How does a small protein hold on to a surface that is greasy in one spot and charged right beside it? That was the problem posed by this site on molybdenum cofactor guanylyltransferase from Paenibacillus, where valines, isoleucines and a tryptophan lay among acidic side chains. Covering hydrophobic groups generally pays, but stripping water from a charge or a backbone amide is costly unless something takes the water's place. The binder was a nanobody. Its structures, and every verdict on whether a change helped or hurt binding, came from computation and not from experiment.

The target sequence was: MMTGVILAGGLNRRMDGKLKALLQIGEEPLLLKQLLEMSLLCKQVLIVTNVADALSPVVERFRELYHGEMDIHYIHDRFVQAGPLGGLHAACLTKLESLMWVVGCDMPLVSAAAAKAMGERCLEAGCKAVIPVIEGRVHPLHGIYSPLVGAAAGDLLTQGNHRLMGLLDQIDWIAVEQDFFMEKGISVEFVMNLNTPEAYLKFLTGY

The starting nanobody was: DVQLQASGGGSVQAGGSLRLSCVASQNLSSSRNVGWYRQVPGSQRERVALIENGSISYAGSVEGRFTISRDNAKNSIYLQMNNLKPEDSAVYYCRAIWGYLYWGQGTQVTVSS

Predicted starting complex, target first:
């Protein structure tokens, strides 16, 4: 059983002045797609945001569509402009007993199948994180993290290091590559993020 | 900026041995993920051997024949390759992860029958 963590704060939360979590994918906001996918695996989700009021209509829409039990909580980053590491640290401060499935708010194809497989690998290895390394890139978002990384994350933040990659240098973590996912029939498209208006348009149109 | 310099490739007859070396320009000791990959023209790079958090794993095709090791005092990663086969011919690349993923330039291994 995992806790979903959606990083919806920080400097990369907007595109053209609009919240990325509210980008329309078809007729649904991106956040709704993420919540629906997380509902396949999680009993709770933490949304790291300073604009909960802007996001609450999407959460209300999720509740209309999903009738199971999944708690959704809003939490705040404790460090000013601390990026994804600040959000991860904030999630750790909620004293979770479960692994965290940590995603960025601009990831339209997050995958519960991938997260489940990665979580199982994390438990088998006894490591603190399992991270995709796809096509020569490390993807710290869409990663599985133990809440036990909270102390290391806090130390980095107090030293002024705000990078998730800095955390990975301090903890035991395991890379999972394309073959790990292919052997399980899992597409690696989940690492896609919508960083630019061009990427968003291409995603909507298929090209 | 971290640089990885791979060396030790060459030509050898089947059944022979080679030892590859990879020297990092900076301290390797903080990297928890180091390894060797190989590539033949027209194919994707494939994992050969990996050290993750001190634990070692090998591709099935090389297990029992290849040995990966590291020497943090020398900022080096090694691949001892024994009982080489023609199918082991490839360009071999070392890889390390320090806040970013870094590749070495590659070293050619050619095994003749």

We number each chain sequentially, without an antibody numbering scheme, so residues up to 113 here are the binder's and higher numbers are the target's. Each step was made on the best design so far and compared with it.

We begin with L to S at position 101, in the binder's CDR3 loop, where the leucine rested against the target's G136 and V138. The modelled interface deteriorated, and the leucine stayed. The variant had no reliable docked position, so its contacts could not be read, but serine was probably too small and polar to cover this nonpolar patch.

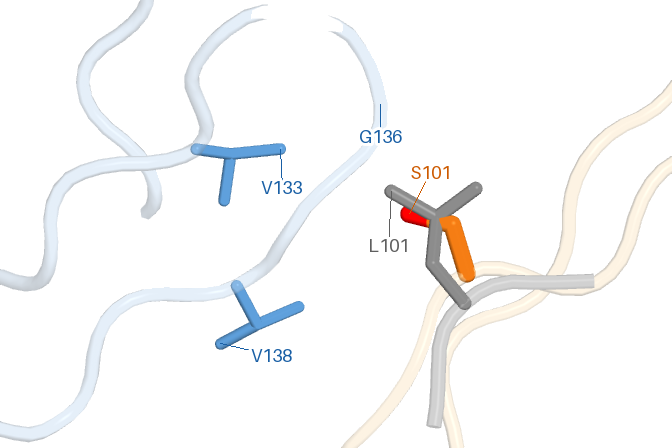
L to S at position 101, overlaid on the earlier design's pose near V133, G136 and V138, with the old side chain gray, the new one orange and target residues blue. In every panel, a dashed line is a polar contact in that particular model; the discussion ignores those that don't recur across predictions.

The next replacement was I to L at position 97, also in CDR3. The isoleucine sat against the target's V138 and W173. The modelled interaction got weaker, and the change was dropped. No trustworthy pose emerged. Since leucine has the same atoms as isoleucine and only branches farther from the backbone, shape seemed to matter here.

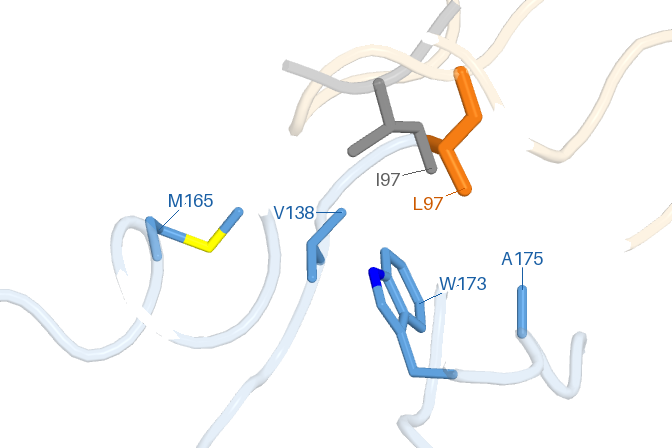
I to L at position 97, with target residues V138, M165, W173 and A175.

Then came W to H at position 98, a CDR3 tryptophan that only grazed the target's D169. This was predicted to boost binding, and it became the best design so far. The histidine also only grazed D169, but elsewhere the binder's R32 gained packing on W173 and its R47 formed a salt bridge with E177. Perhaps the smaller ring let the nanobody settle differently; the local contact alone did not explain the gain.

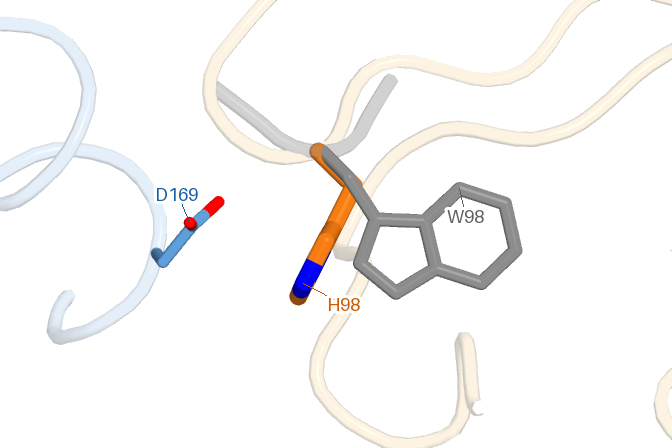
W to H at position 98, beside the target's D169.

With H98 in place, the next step was L to Q at position 101, replacing the leucine that lay on G136 and V138. The modelled interface deteriorated sharply, and the replacement was discarded. The variant could not be placed with confidence. Glutamine is close to leucine in size, but its amide would probably find little to bond with against a valine.

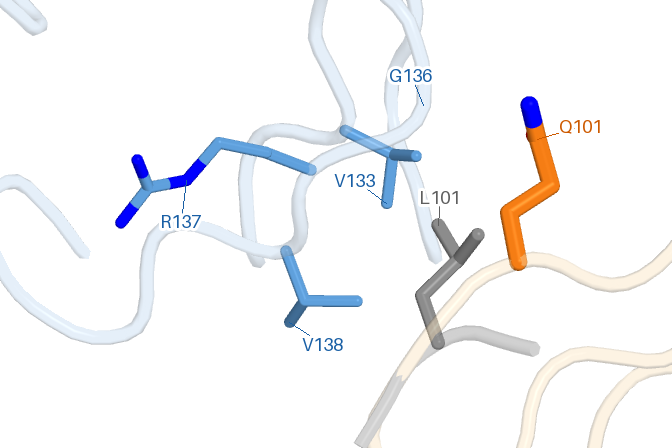
L to Q at position 101, with target residues V133, G136, R137 and V138.

I to N at position 97 changed the side chain touching V138 and W173. It was predicted to weaken binding greatly, so isoleucine remained. There was no dependable pose to inspect, but asparagine likely gave up both the branched shape and the hydrocarbon surface that suited those neighbours.

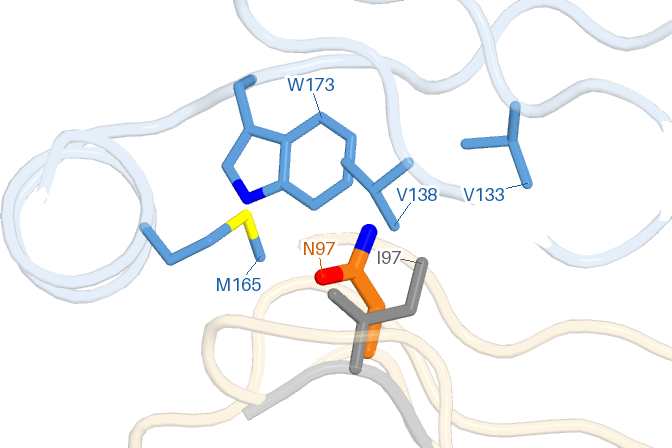
I to N at position 97, overlaid on the earlier pose near the target's V133, V138, M165 and W173.

Next was L to M at position 101, again at the contact with G136 and V138. The modelled interaction got much weaker, and methionine was not kept. The docking was uncertain. Methionine is hydrophobic too, which suggested that greasiness was not enough and that a long, flexible, unbranched chain fitted poorly.

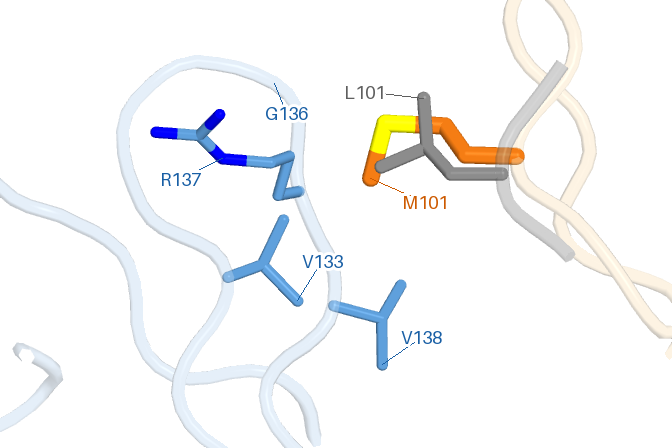
L to M at position 101, with target residues V133, G136, R137 and V138.

The following step, R to Y at position 32, moved to CDR1. The arginine hydrogen-bonded to the backbone of the target's I171, lay against I171 and W173, and made a salt bridge with D172. The replacement was predicted to diminish binding severely and was set aside. No convincing complex was found. A rigid, neutral ring probably could not substitute for a flexible, positive chain among acidic residues.

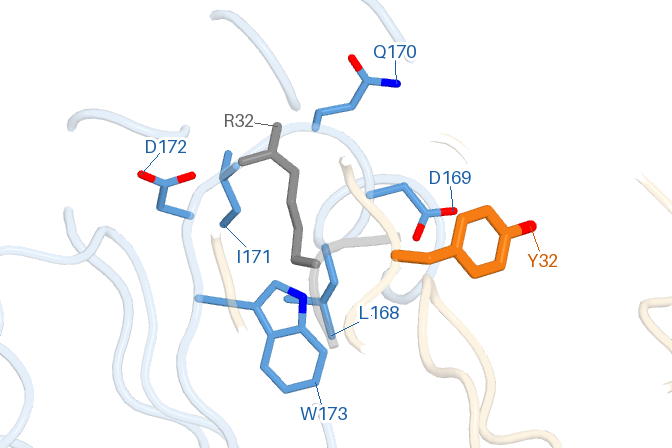
R to Y at position 32, overlaid on the earlier pose beside target residues L168 through W173.

One residue along came N to Q at position 33, where the asparagine just brushed the target's W173 and A175. The modelled interface deteriorated badly, and asparagine was retained. The variant's placement was unreliable, and such light contacts did not explain so large a loss. The extra methylene may have crowded the interface or disturbed the loop.

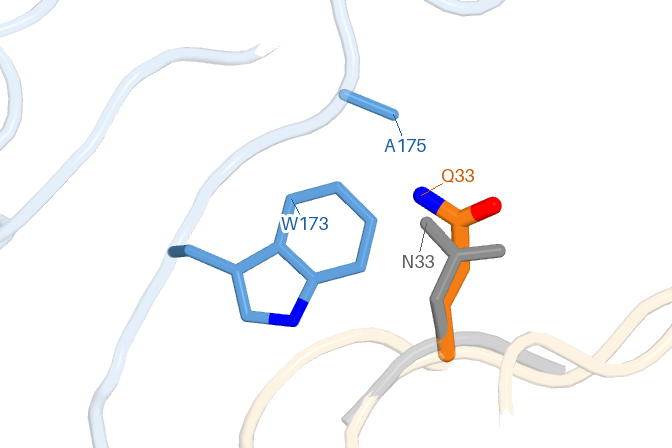
N to Q at position 33, overlaid on the earlier pose near the target's W173 and A175.

Back in CDR3, I to W at position 97 altered the contact with V138 and W173. The modelled interaction became far weaker, and the change went no further. Without a credible pose we could only infer that the indole was too bulky. Together with leucine and asparagine, it pointed to a space closely matched to isoleucine.

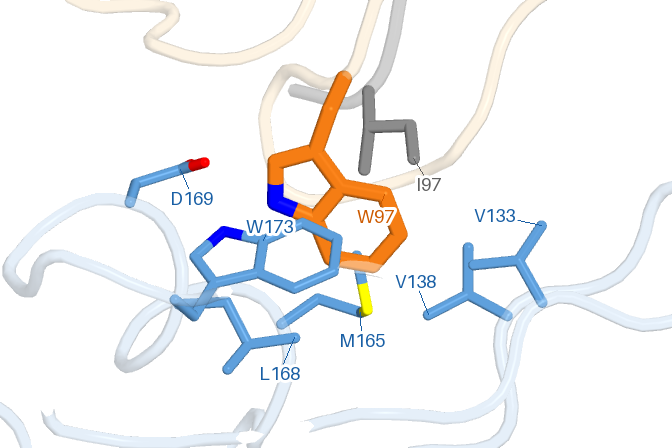
I to W at position 97, overlaid on the earlier pose among the target's V133, V138, M165, L168, D169 and W173.

In CDR2, the replacement was E to L at position 52. The glutamate lay along the target's I174 and hydrogen-bonded to the backbone of A175. A large drop in binding was predicted, so glutamate stayed. The model settled on no clear arrangement. Leucine might have covered I174, but its side chain cannot hydrogen-bond, and it probably left the strand's backbone without a partner.

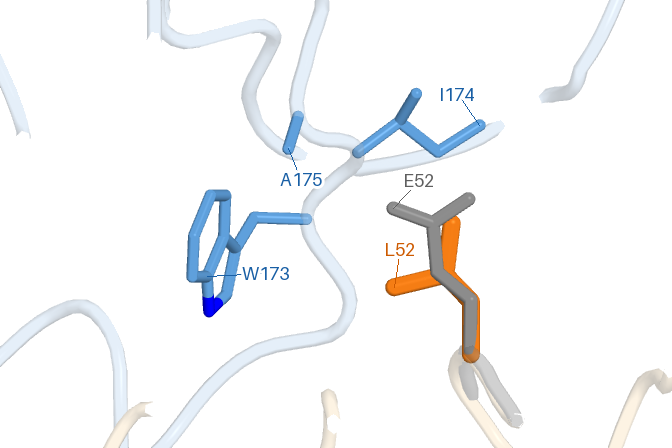
E to L at position 52, overlaid on the earlier pose along the target's W173, I174 and A175.

Then came L to Y at position 101, where leucine still met G136 and V138. This was predicted to weaken binding greatly and was not carried forward. The pose was again doubtful. A long, flat ring presumably could not nestle where a compact aliphatic group had.

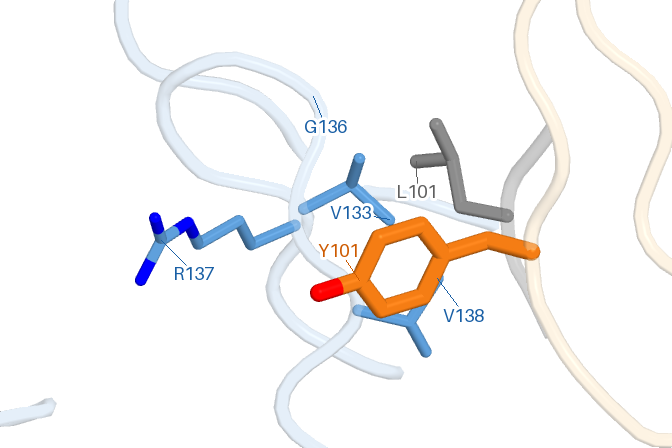
L to Y at position 101, with target residues V133, G136, R137 and V138.

R to G at position 32 took away the side chain that engaged I171, D172 and W173. The modelled interface deteriorated steeply, and the arginine remained. No secure docking was obtained. Glycine offered neither reach nor charge, and it may also have loosened CDR1.

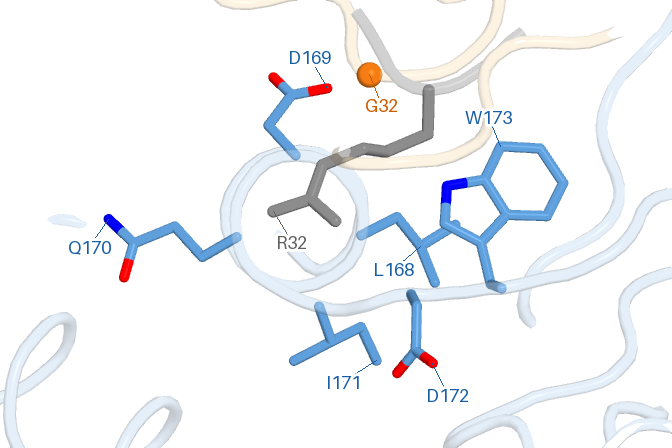
R to G at position 32, beside target residues L168 through W173.

The next step was Y to Q at position 100, in CDR3. The tyrosine leaned on the target's R163 and hydrogen-bonded to it. The modelled interaction got stronger, and this became the best design so far. Glutamine gave up those contacts and only skimmed M165, so the contacts did not account for the result. Possibly the tyrosine had held the loop in a less favorable position.

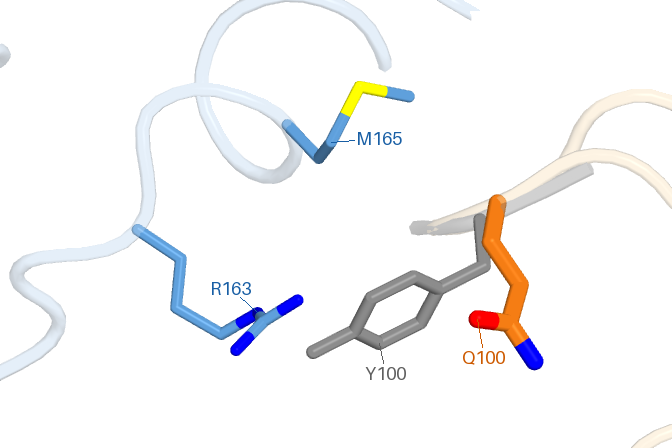
Y to Q at position 100, with target residues R163 and M165.

On that background came L to I at position 101, exchanging the leucine on G136 and V138 for its isomer. The modelled interface improved, and isoleucine was kept. It packed against the target's V133 and G136, and its backbone hydrogen-bonded to that of G136. Elsewhere, the binder's R32 gained a hydrogen bond to the D169 backbone, H98 bonded to D169, and I97 reached V133. In exchange, R32 stopped packing on I171, the binder's Y37 lost its hydrogen bond to E177, and R47 lost a salt bridge with D179.

Branching next to the backbone favors an extended conformation, which may have helped CDR3 pair with the target's loop. A need for a compact, branched hydrocarbon would also fit the results with serine, glutamine, methionine and tyrosine, although those were tried on earlier designs.

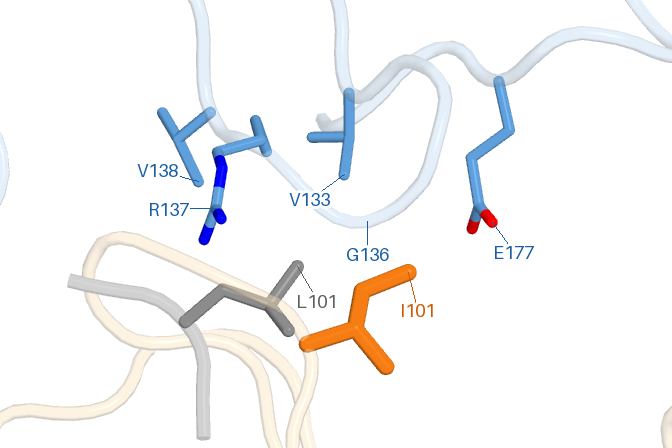
L to I at position 101, with target residues V133, G136, R137, V138 and E177.

Next came R to K at position 32. By now the arginine hydrogen-bonded to the backbones of D169 and I171, formed a salt bridge with D172 and rested on W173. The replacement was predicted to strengthen binding and was adopted. Lysine kept the I171 hydrogen bond and packed on D169 and W173, while the D172 salt bridge, the D169 backbone bond and the contact of I97 with V133 disappeared. Unlike tyrosine and glycine, lysine preserved a long, positive chain, and its slimmer tip may have fitted better. That particular salt bridge appeared dispensable.

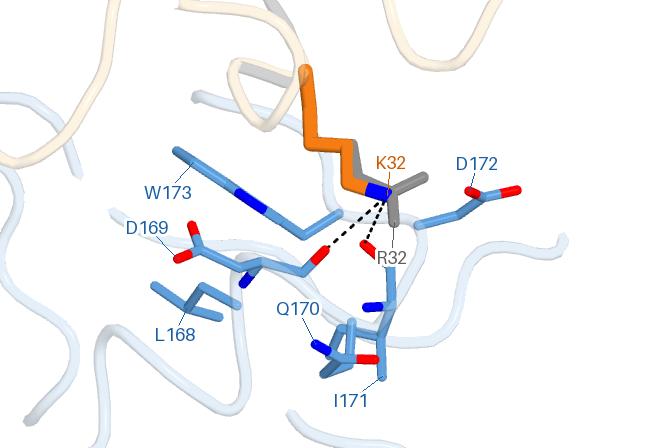
R to K at position 32, beside target residues L168 through W173.

That design was the best overall, carrying K32, H98, Q100 and I101. Its interface was modelled with confidence, and it was predicted to bind far better than the starting nanobody.

Its sequence was: DVQLQASGGGSVQAGGSLRLSCVASQNLSSSKNVGWYRQVPGSQRERVALIENGSISYAGSVEGRFTISRDNAKNSIYLQMNNLKPEDSAVYYCRAIHGQIYWGQGTQVTVSS

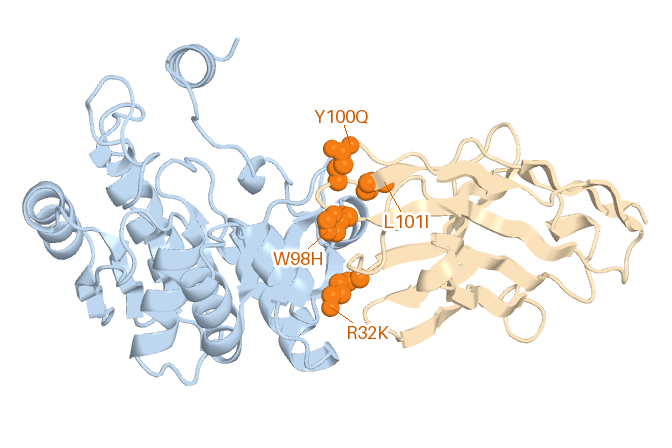
The whole final complex, with the target pale blue, the binder pale orange and the side chains that differ from the start as orange spheres.

So what did this target want? The predictions favored a binder that satisfied its exposed backbone. In the final model, the binder's K32, N53 and E52 hydrogen-bonded to the backbones of I171, W173 and A175, while G99 and I101 paired backbone to backbone with V138 and G136. Around these, the binder's S30 rested on D169, H98 hydrogen-bonded to it, and R95 formed a salt bridge with E177, though positions 30, 53, 95 and 99 were never varied.

Among the side chains tried, the predictions favored a long, positive one at 32, preferably lysine, a hydrogen-bonding glutamate at 52, and the short asparagine at 33. In CDR3 they favored isoleucine at 101 and at 97, although I97 was not among the final model's main contacts, and smaller polar residues over the large aromatics at 98 and 100. They argued against polar, bulky or unbranched replacements at the two isoleucine positions, against removing the charge at 32, and against trading the backbone partner at 52 for hydrocarbon.